User: What is the target?

Advisor: It is a bacterial glutathione peroxidase, possibly just one domain of it.

User: And the site? The binder is an antibody Fv, and these are the sequences.

Target: MTDVLPDRLCVDPDSPFHDADVLAKGIGVRFKGEEKTNVEEYCVSEGWVRLAVGNRVDRRGKALTVKLQGPVEPYVKGE

Starting design: VH: EVQLVESGGGLVQPDGSLRLSCAVSGYSFYDYYGINWIRQTPGKGLEWVASVYLDGTTYYNPSVKGRITISRDGSKNTFYLQMNSLRAEDTAVYYCAKLVRGMGQEYFDVWGQGTLVTVSS VL: DIQLTQSPSSLSASVGDRVTITCRASKSIRKDGINYLNWYQQKPGRAPKLLIYAASILESGVPSRFSGSGSGTHFTLTISSLQPEDFATYYCQQAYSLPYTFGQGTKVEIK

The two are predicted to dock like this:
């Protein structure tokens, strides 16, 4: 359960922070000590997550998100 | 611990109406991607019925379009399935389930106990 | 719509047996390296319970005798040594696109 995870990870395949191999491991995210289940992107060093809020998209076809500031801890689920 | 509890099932006449409720506890506003209704008929298995997402958008299985409405109350802790023009094929156990989406995954992690709807013929 | 077909529809097995259940999708449910295939267990009178998501990842608290594998259109759920509490019906489910769809189920019965 202790793989080194990237500082920033995004589910959008067009993002420079996308990493399909890491995502396929099954990544969970704790935010302010609580598990969050709708995370689209996180950044540990900057202390934020982007949460999907619905199935709607912006003008580029990307998920609409809200950004929340706070401590972030990614982890590998199931291993 | 997240818990979902359905209620409102019962016996209803064909072409009748019924409103199911799903009470959700143990989560914050941003702990879910969507609340879904999934029904199970004896011998037919599981069928997804409807979704409502954090931003209030809704989606429906084409098989129920125009007869069923999913909604939520202002507290965002209770979700409803309004069913109109009920038919014998709507007889099923109705579950509400929490949809998880994040980091490239999408699944139903928590389900309620189910509530039985019987449409007499 | 994406159809999921499970095999077998039912089976009888003894405690300690290795059990394998398959799920075939009518088209690929793999996107960007992720297989959108989940497995659920359901006991009579109970709600389904998530076992495996993304084809191969065990949900927290699921015993390690359960495993999932496969990609694209062909997936398997394996129980390495069947226990008394594993007699149940198992469903696969795709989350690739709406409408979400389920396999028809595989009933695992005591021999």
């Amino acid at each position: 359960m202790t793989d080194v995870l990237p500082d920033r990870l995004c589910v959008d395949p067009d993002s420079p922070f996308h990493d399909a191999d890491v995502l396929a491991k099954g990544i969970g995210v704790r935010f302010k000590g609580e598990e969050k289940t709708n995370v689209e992107e996180y950044c540990v060093s900057e202390g934020w997550v982007r949460l999907a809020v619905g199935n709607r998209v912006d003008r580029r076809g990307k998920a609409l998100t809200v950004k929340l500031q706070g401590p972030v801890e990614p982890y590998v689920k199931g291993e | 611990e997240v818990q979902l509890v359905e209620s409102g099932g019962g016996l209803v006449q064909p072409d009748g109406s019924l409103r199911l409720s799903c009470a959700v506890s143990g989560y914050s506003f941003y702990d879910y991607y969507g609340i879904n209704w999934i029904r199970q008929t004896p011998g037919k298995g599981l069928e997804w019925v409807a979704s409502v997402y954090l931003d209030g958008t809704t989606y429906y299985n084409p098989s129920v379009k125009g007869r069923i409405t999913i909604s939520r109350d202002g507290s965002k802790n209770t979700f409803y399935l309004q069913m109109n023009s009920l038919r014998a094929e709507d007889t099923a156990v109705y579950y509400c389930a929490k949809l998880v989406r994040g980091m490239g995954q999408e699944y139903f992690d928590v389900w309620g106990q189910g509530t039985l709807v019987t449409v007499s013929s | 719509d994406i159809q999921l077909t499970q095999s077998p529809s039912s089976l009888s097995a003894s405690v300690g047996d290795r059990v394998t259940i398959t799920c075939r999708a009518s088209k690929s449910i793999r996107k960007d390296g992720i297989n959108y295939l989940n497995w659920y267990q359901q006991k009579p009178g109970r709600a389904p319970k998530l076992l495996i998501y993304a084809a191969s990842i065990l949900e927290s608290g699921v015993p390690s005798r359960f495993s999932g594998s496969g990609s694209g259109t062909h997936f398997t759920l394996t129980i390495s040594s069947l226990q008394p509490e594993d007699f149940a019906t198992y469903y696969c489910q795709q989350a690739y696109s709406l409408p979400y769809t389920f396999g028809q189920g595989t009933k695992v019965e005591i021999k």

Advisor: The site spans a short helix, several strands and their adjoining loops, mixing hydrophobic and charged residues. Numbering runs sequentially along each chain, with no antibody scheme. Binder residues carry VH or VL, and all others belong to the target. Every structure and binding change here is computed, not measured. Each trial is compared with the incumbent, the best design so far.

User: What's the verdict on VH tyrosine 59 to aspartate?

Advisor: Very favourable: predicted binding improves greatly. In CDR-H2, VH Tyr59 rests against Asn55. The aspartate hydrogen-bonds to Asn55 and takes over from VH Asp55 in a salt bridge with Arg56, while the backbone of VH Thr58 gains a hydrogen bond to that arginine. A small acid seems to suit this polar, positive loop. This becomes the incumbent.

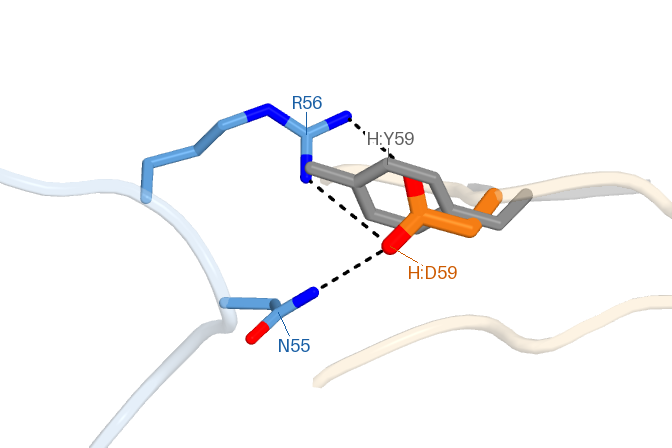
VH tyrosine 59 to aspartate beside Asn55 and Arg56, with the old side chain gray, the new one orange and target residues blue. In every panel, a dashed line is a polar contact in that particular model; the text follows the consensus of the predictions, so the two can differ.

User: True or false: VH tyrosine 33 to leucine makes the Fv a weaker binder.

Advisor: False; predicted binding barely shifts. VH Tyr33, in CDR-H1, lies against Asn38, Ala52 and Gly54 and hydrogen-bonds to the Gly54 backbone. Leucine gives up that bond and Asn38 but covers Ala52, Val53 and Gly54, so nonpolar contact apparently compensates. The incumbent stays.

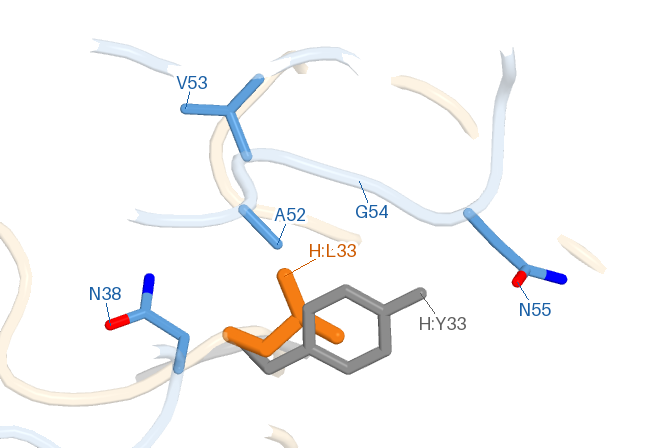
VH tyrosine 33 to leucine, with Asn38, Ala52, Val53, Gly54 and Asn55.

User: How does VH leucine 54 to tyrosine, with VH aspartate 55 to glycine, look for binding?

Advisor: Very poor; modelled binding deteriorates sharply. Both original CDR-H2 residues nestle against Val53 and make backbone hydrogen bonds with it. VH Tyr54 has no lasting target contact, and VH Gly55 keeps only its backbone bond. Uncovering Val53 is a plausible cost, though the mutations cannot be judged separately. Neither is kept.

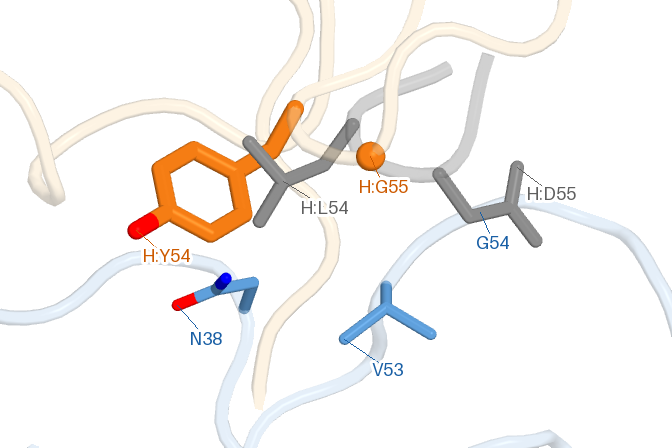
VH leucine 54 to tyrosine and aspartate 55 to glycine, with Asn38, Val53 and Gly54.

User: Does VH aspartate 55 to serine, with VH lysine 98 to leucine, lose or gain affinity?

Advisor: It loses a great deal of predicted affinity. VH Ser55 retains the Val53 contacts and adds a hydrogen bond to its backbone. In CDR-H3, VH Lys98 only grazes Thr37, and leucine makes no stable contact. However, VH Thr58 and VH Asp59 both lose their bonds to Arg56. That may explain the drop, but either mutation could be responsible. Both are discarded.

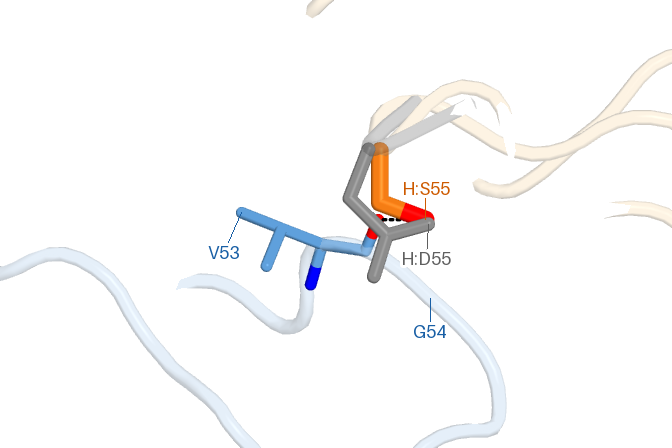
VH aspartate 55 to serine, with Val53 and Gly54.

User: What's the verdict on VH aspartate 59 to valine?

Advisor: Unfavourable, with weaker predicted binding. Valine can form neither the hydrogen bond to Asn55 nor the salt bridge with Arg56, and merely brushes Asn55. The VH Thr58 bond to Arg56 goes too. This suggests that small size alone is not enough here, so aspartate stays.

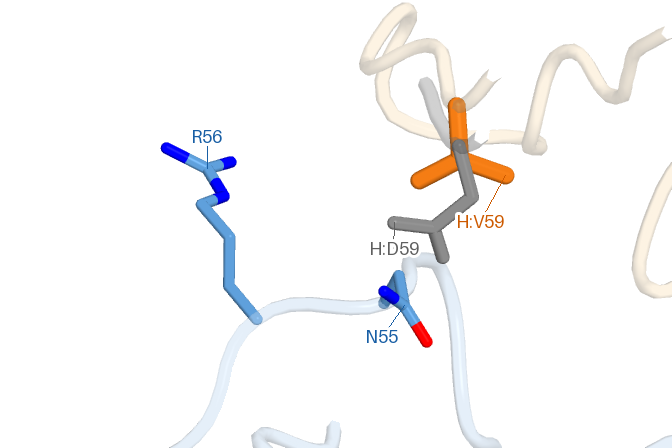
VH aspartate 59 to valine, with Asn55 and Arg56.

User: True or false: VH leucine 54 to isoleucine, with VH aspartate 59 to tyrosine, weakens binding.

Advisor: True, it is predicted to become much weaker. VH Ile54 still touches Val53 but lacks leucine's backbone hydrogen bond. VH Tyr59 bonds to Asn55, but the Arg56 salt bridge passes back to VH Asp55 and the VH Thr58 bond disappears. Reversing the first trial probably accounts for much of the loss, although isoleucine may contribute. The incumbent stands.

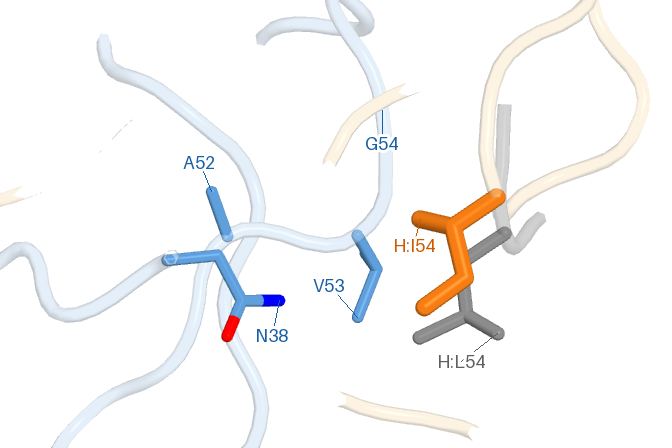
VH leucine 54 to isoleucine, with Asn38, Ala52, Val53 and Gly54.

User: How does VL glycine 33 to lysine look for binding?

Advisor: Promising: predicted binding improves. VL Gly33, in CDR-L1, skims Ala20 and Ala24 on the target's helix. Lysine reaches along Ala20 and Asp21 and forms a salt bridge with Asp21, so its length and positive charge both appear useful. It joins VH Asp59 in the new incumbent.

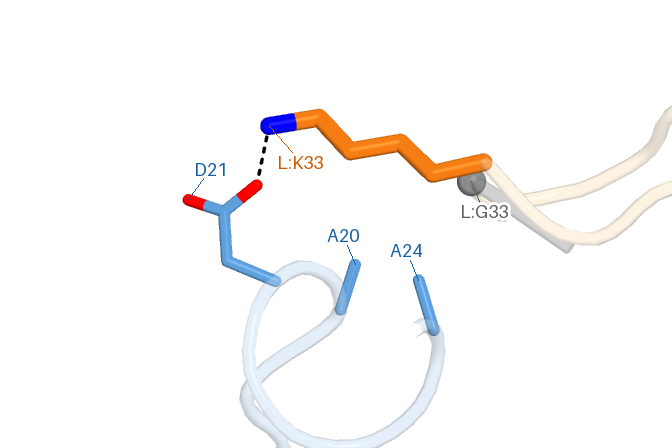
VL glycine 33 to lysine, with Ala20, Asp21 and Ala24.

User: Does VH glutamine 105 to leucine lose or gain affinity?

Advisor: Neither, by the prediction. VH Gln105, in CDR-H3, makes only glancing contact with Leu23, Gly26, Ile27 and Lys77. Leucine settles against Gly26 and Lys77, but VH Arg101 loses its bonds to Asn38 and Glu40, and VH Tyr107 its bond to Lys77. These changes may cancel out. The incumbent is unchanged.

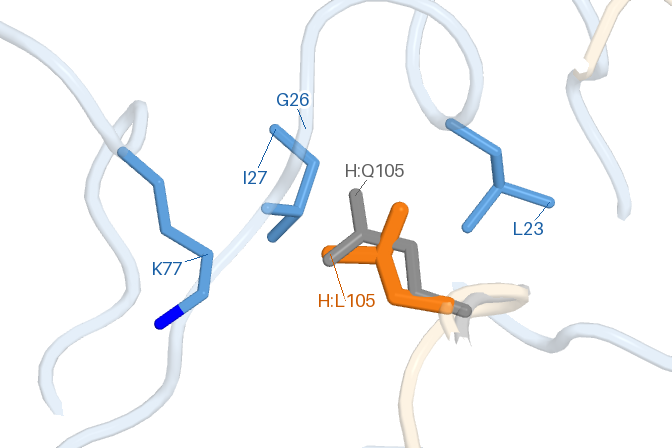
VH glutamine 105 to leucine, with Leu23, Gly26, Ile27 and Lys77.

User: What's the verdict on VH glutamine 105 to glutamate?

Advisor: Unfavourable: computed binding weakens. Glutamate replaces those light contacts with a salt bridge to Lys77, but nearby VH Met103 loses its backbone hydrogen bond with Val39. The charge pair may not repay that loss and the cost of drawing a carboxylate out of water. It is not kept.

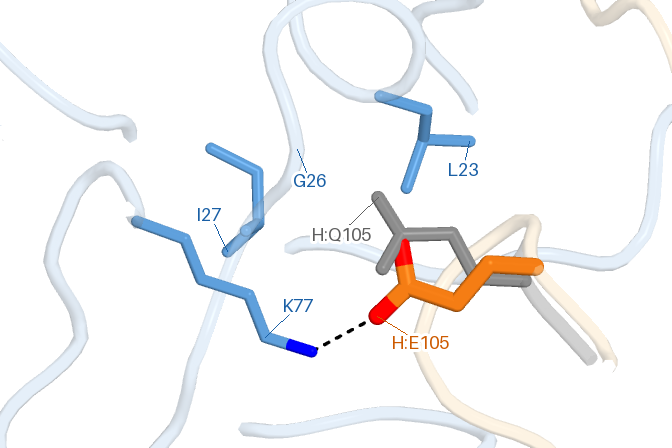
VH glutamine 105 to glutamate, with Leu23, Gly26, Ile27 and Lys77.

User: True or false: VH leucine 54 to tyrosine, with VH aspartate 59 to asparagine, weakens binding.

Advisor: True, the model has it weaker. This time VH Tyr54 preserves leucine's contacts with Val53. VH Asn59 drops the hydrogen bond to Asn55, although VH Thr57 picks up bonds to that residue. Removing the negative charge near Arg56 is a plausible cause, but this pair doesn't isolate it. Neither mutation is carried forward.

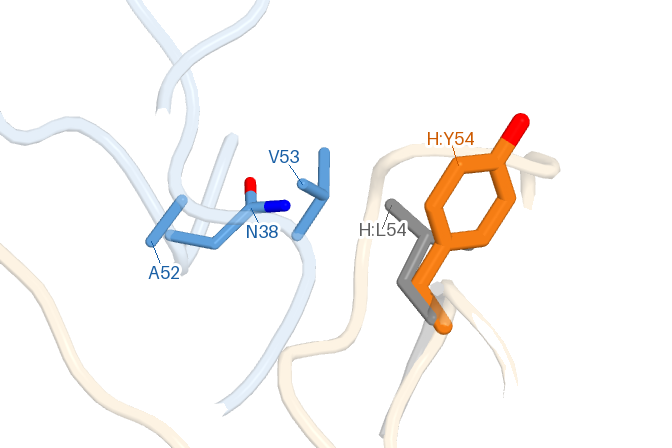
VH leucine 54 to tyrosine, with Asn38, Ala52 and Val53.

User: How does VH threonine 57 to valine look for binding?

Advisor: Very poor; predicted binding falls steeply. Both side chains lean on Arg56 from CDR-H2, so the contacts don't explain it. Valine swaps a hydroxyl for a methyl, and that hydroxyl may help shape the loop or suit its polar surroundings. Threonine stays.

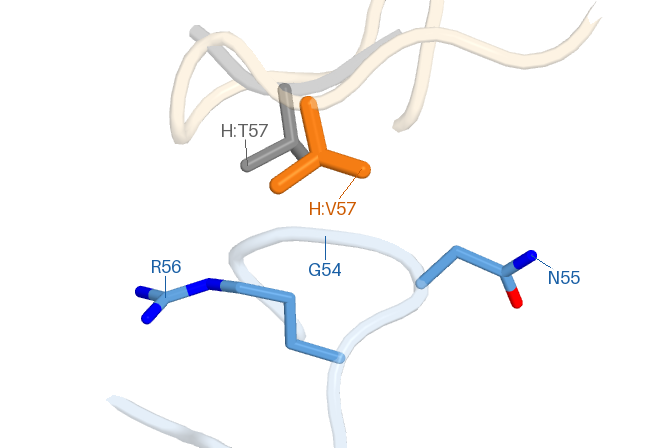
VH threonine 57 to valine, with Gly54, Asn55 and Arg56.

User: Does VH tyrosine 33 to arginine lose or gain affinity?

Advisor: It loses predicted affinity. Arginine keeps tyrosine's Ala52 contact and its hydrogen bond to the Gly54 backbone, and adds a salt bridge with Glu40. But VH Arg101 loses its own bridge to Glu40 and its backbone bond with Asn38. The two arginines seem to compete for one partner, and the incumbent remains.

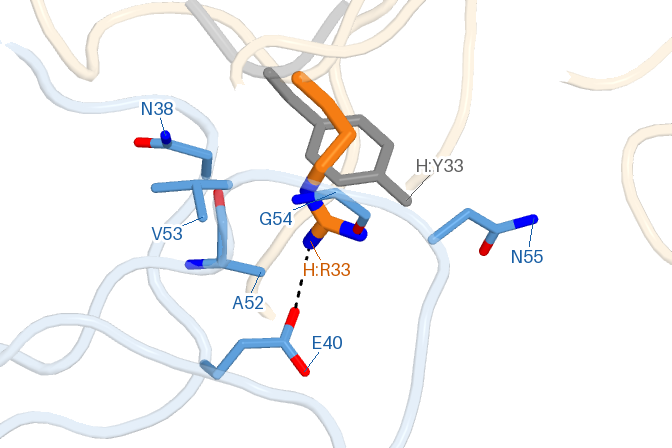
VH tyrosine 33 to arginine, with Asn38, Glu40, Ala52 and Gly54.

User: What's the verdict on VH glycine 102 to arginine?

Advisor: Neutral. Predicted binding is essentially unchanged. VH Gly102, in CDR-H3, sits lightly against the stretch from Thr37 to Glu40. Arginine reaches Glu35 for a salt bridge but also comes close to the positive Lys77, which loses its hydrogen bond with VH Tyr107. Attraction and repulsion may offset each other. Glycine stays.

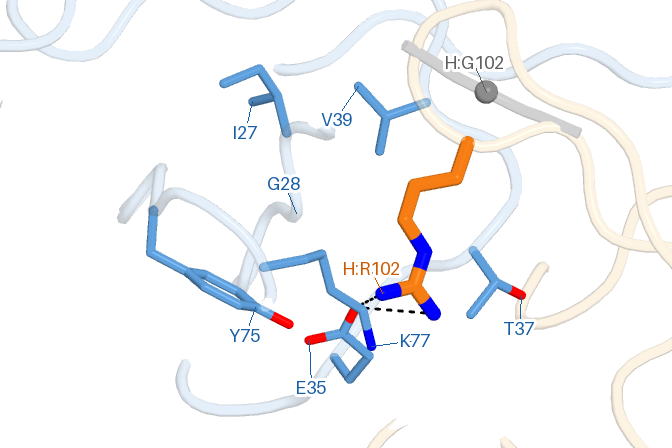
VH glycine 102 to arginine, with Glu35, Thr37, Val39 and Lys77.

User: True or false: VH glutamine 105 to leucine, with VH glutamate 106 to lysine, weakens binding.

Advisor: False, it is predicted to become a stronger binder. VH Leu105 again firms up contact with Gly26 and Lys77, this time with no bonds lost elsewhere. Neither VH Glu106 nor VH Lys106 holds a target contact. Since leucine alone is neutral, the lysine appears to matter, by itself or in combination, perhaps through loop shape or longer-range electrostatics. Both enter the incumbent.

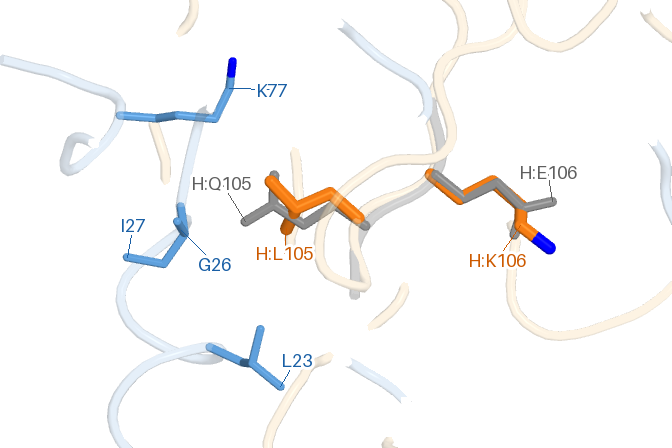
VH glutamine 105 to leucine and glutamate 106 to lysine, with Leu23, Gly26, Ile27 and Lys77.

User: How does VH leucine 105 to tyrosine look for binding?

Advisor: Poor; expected binding deteriorates. Tyrosine lies against Gly26 and Ile27 and hydrogen-bonds to the backbones of Leu23, Gly26 and Ile27, but gives up leucine's contact with Lys77. The contacts don't clearly explain the decline, though the larger ring may fit less comfortably. Leucine is retained.

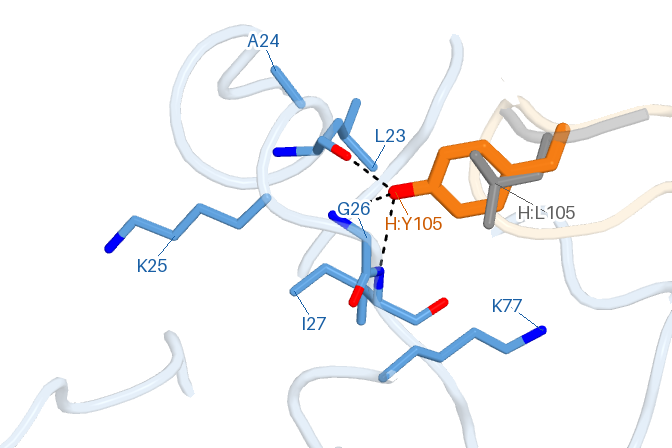
VH leucine 105 to tyrosine, with Leu23, Gly26, Ile27 and Lys77.

User: Which design is best overall?

Advisor: The one with VH Asp59, VH Leu105, VH Lys106 and VL Lys33. It is predicted to bind far better than the start, with a confidently modelled interface.

Final design: VH: EVQLVESGGGLVQPDGSLRLSCAVSGYSFYDYYGINWIRQTPGKGLEWVASVYLDGTTDYNPSVKGRITISRDGSKNTFYLQMNSLRAEDTAVYYCAKLVRGMGLKYFDVWGQGTLVTVSS VL: DIQLTQSPSSLSASVGDRVTITCRASKSIRKDKINYLNWYQQKPGRAPKLLIYAASILESGVPSRFSGSGSGTHFTLTISSLQPEDFATYYCQQAYSLPYTFGQGTKVEIK

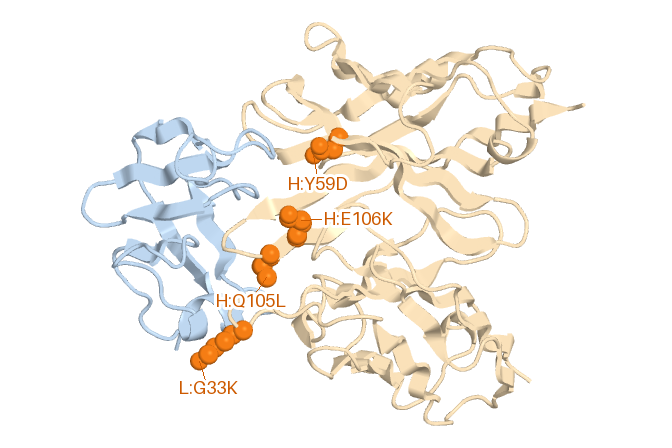
The whole final complex, with the target pale blue, the binder pale orange and side chains that differ from the start as orange spheres.

User: What does this target want from a binder?

Advisor: The predictions favour charge matching at two places: a small acid at VH 59 for Asn55 and Arg56, and a long positive side chain at VL 33 for Asp21. They also favour keeping threonine at VH 57, with VH Leu54 and VH Asp55 against Val53, although those two are changed only alongside other mutations. In CDR-H3, leucine at VH 105 does well when paired with lysine at VH 106. VH 33 accepts tyrosine or leucine over Ala52 and Gly54.

VH Met103 sits among Leu9, Leu23, Ile27, Val29, Val39 and Tyr42, and VH Arg101 pairs with Glu40. Both look like anchors, but neither is tested by mutation.

The predictions argue against removing the acid at VH 59, valine at VH 57, arginine at VH 33, and glutamate or tyrosine at VH 105. A new salt bridge or hydrogen bond is no guarantee of better modelled binding, especially when it displaces an existing contact.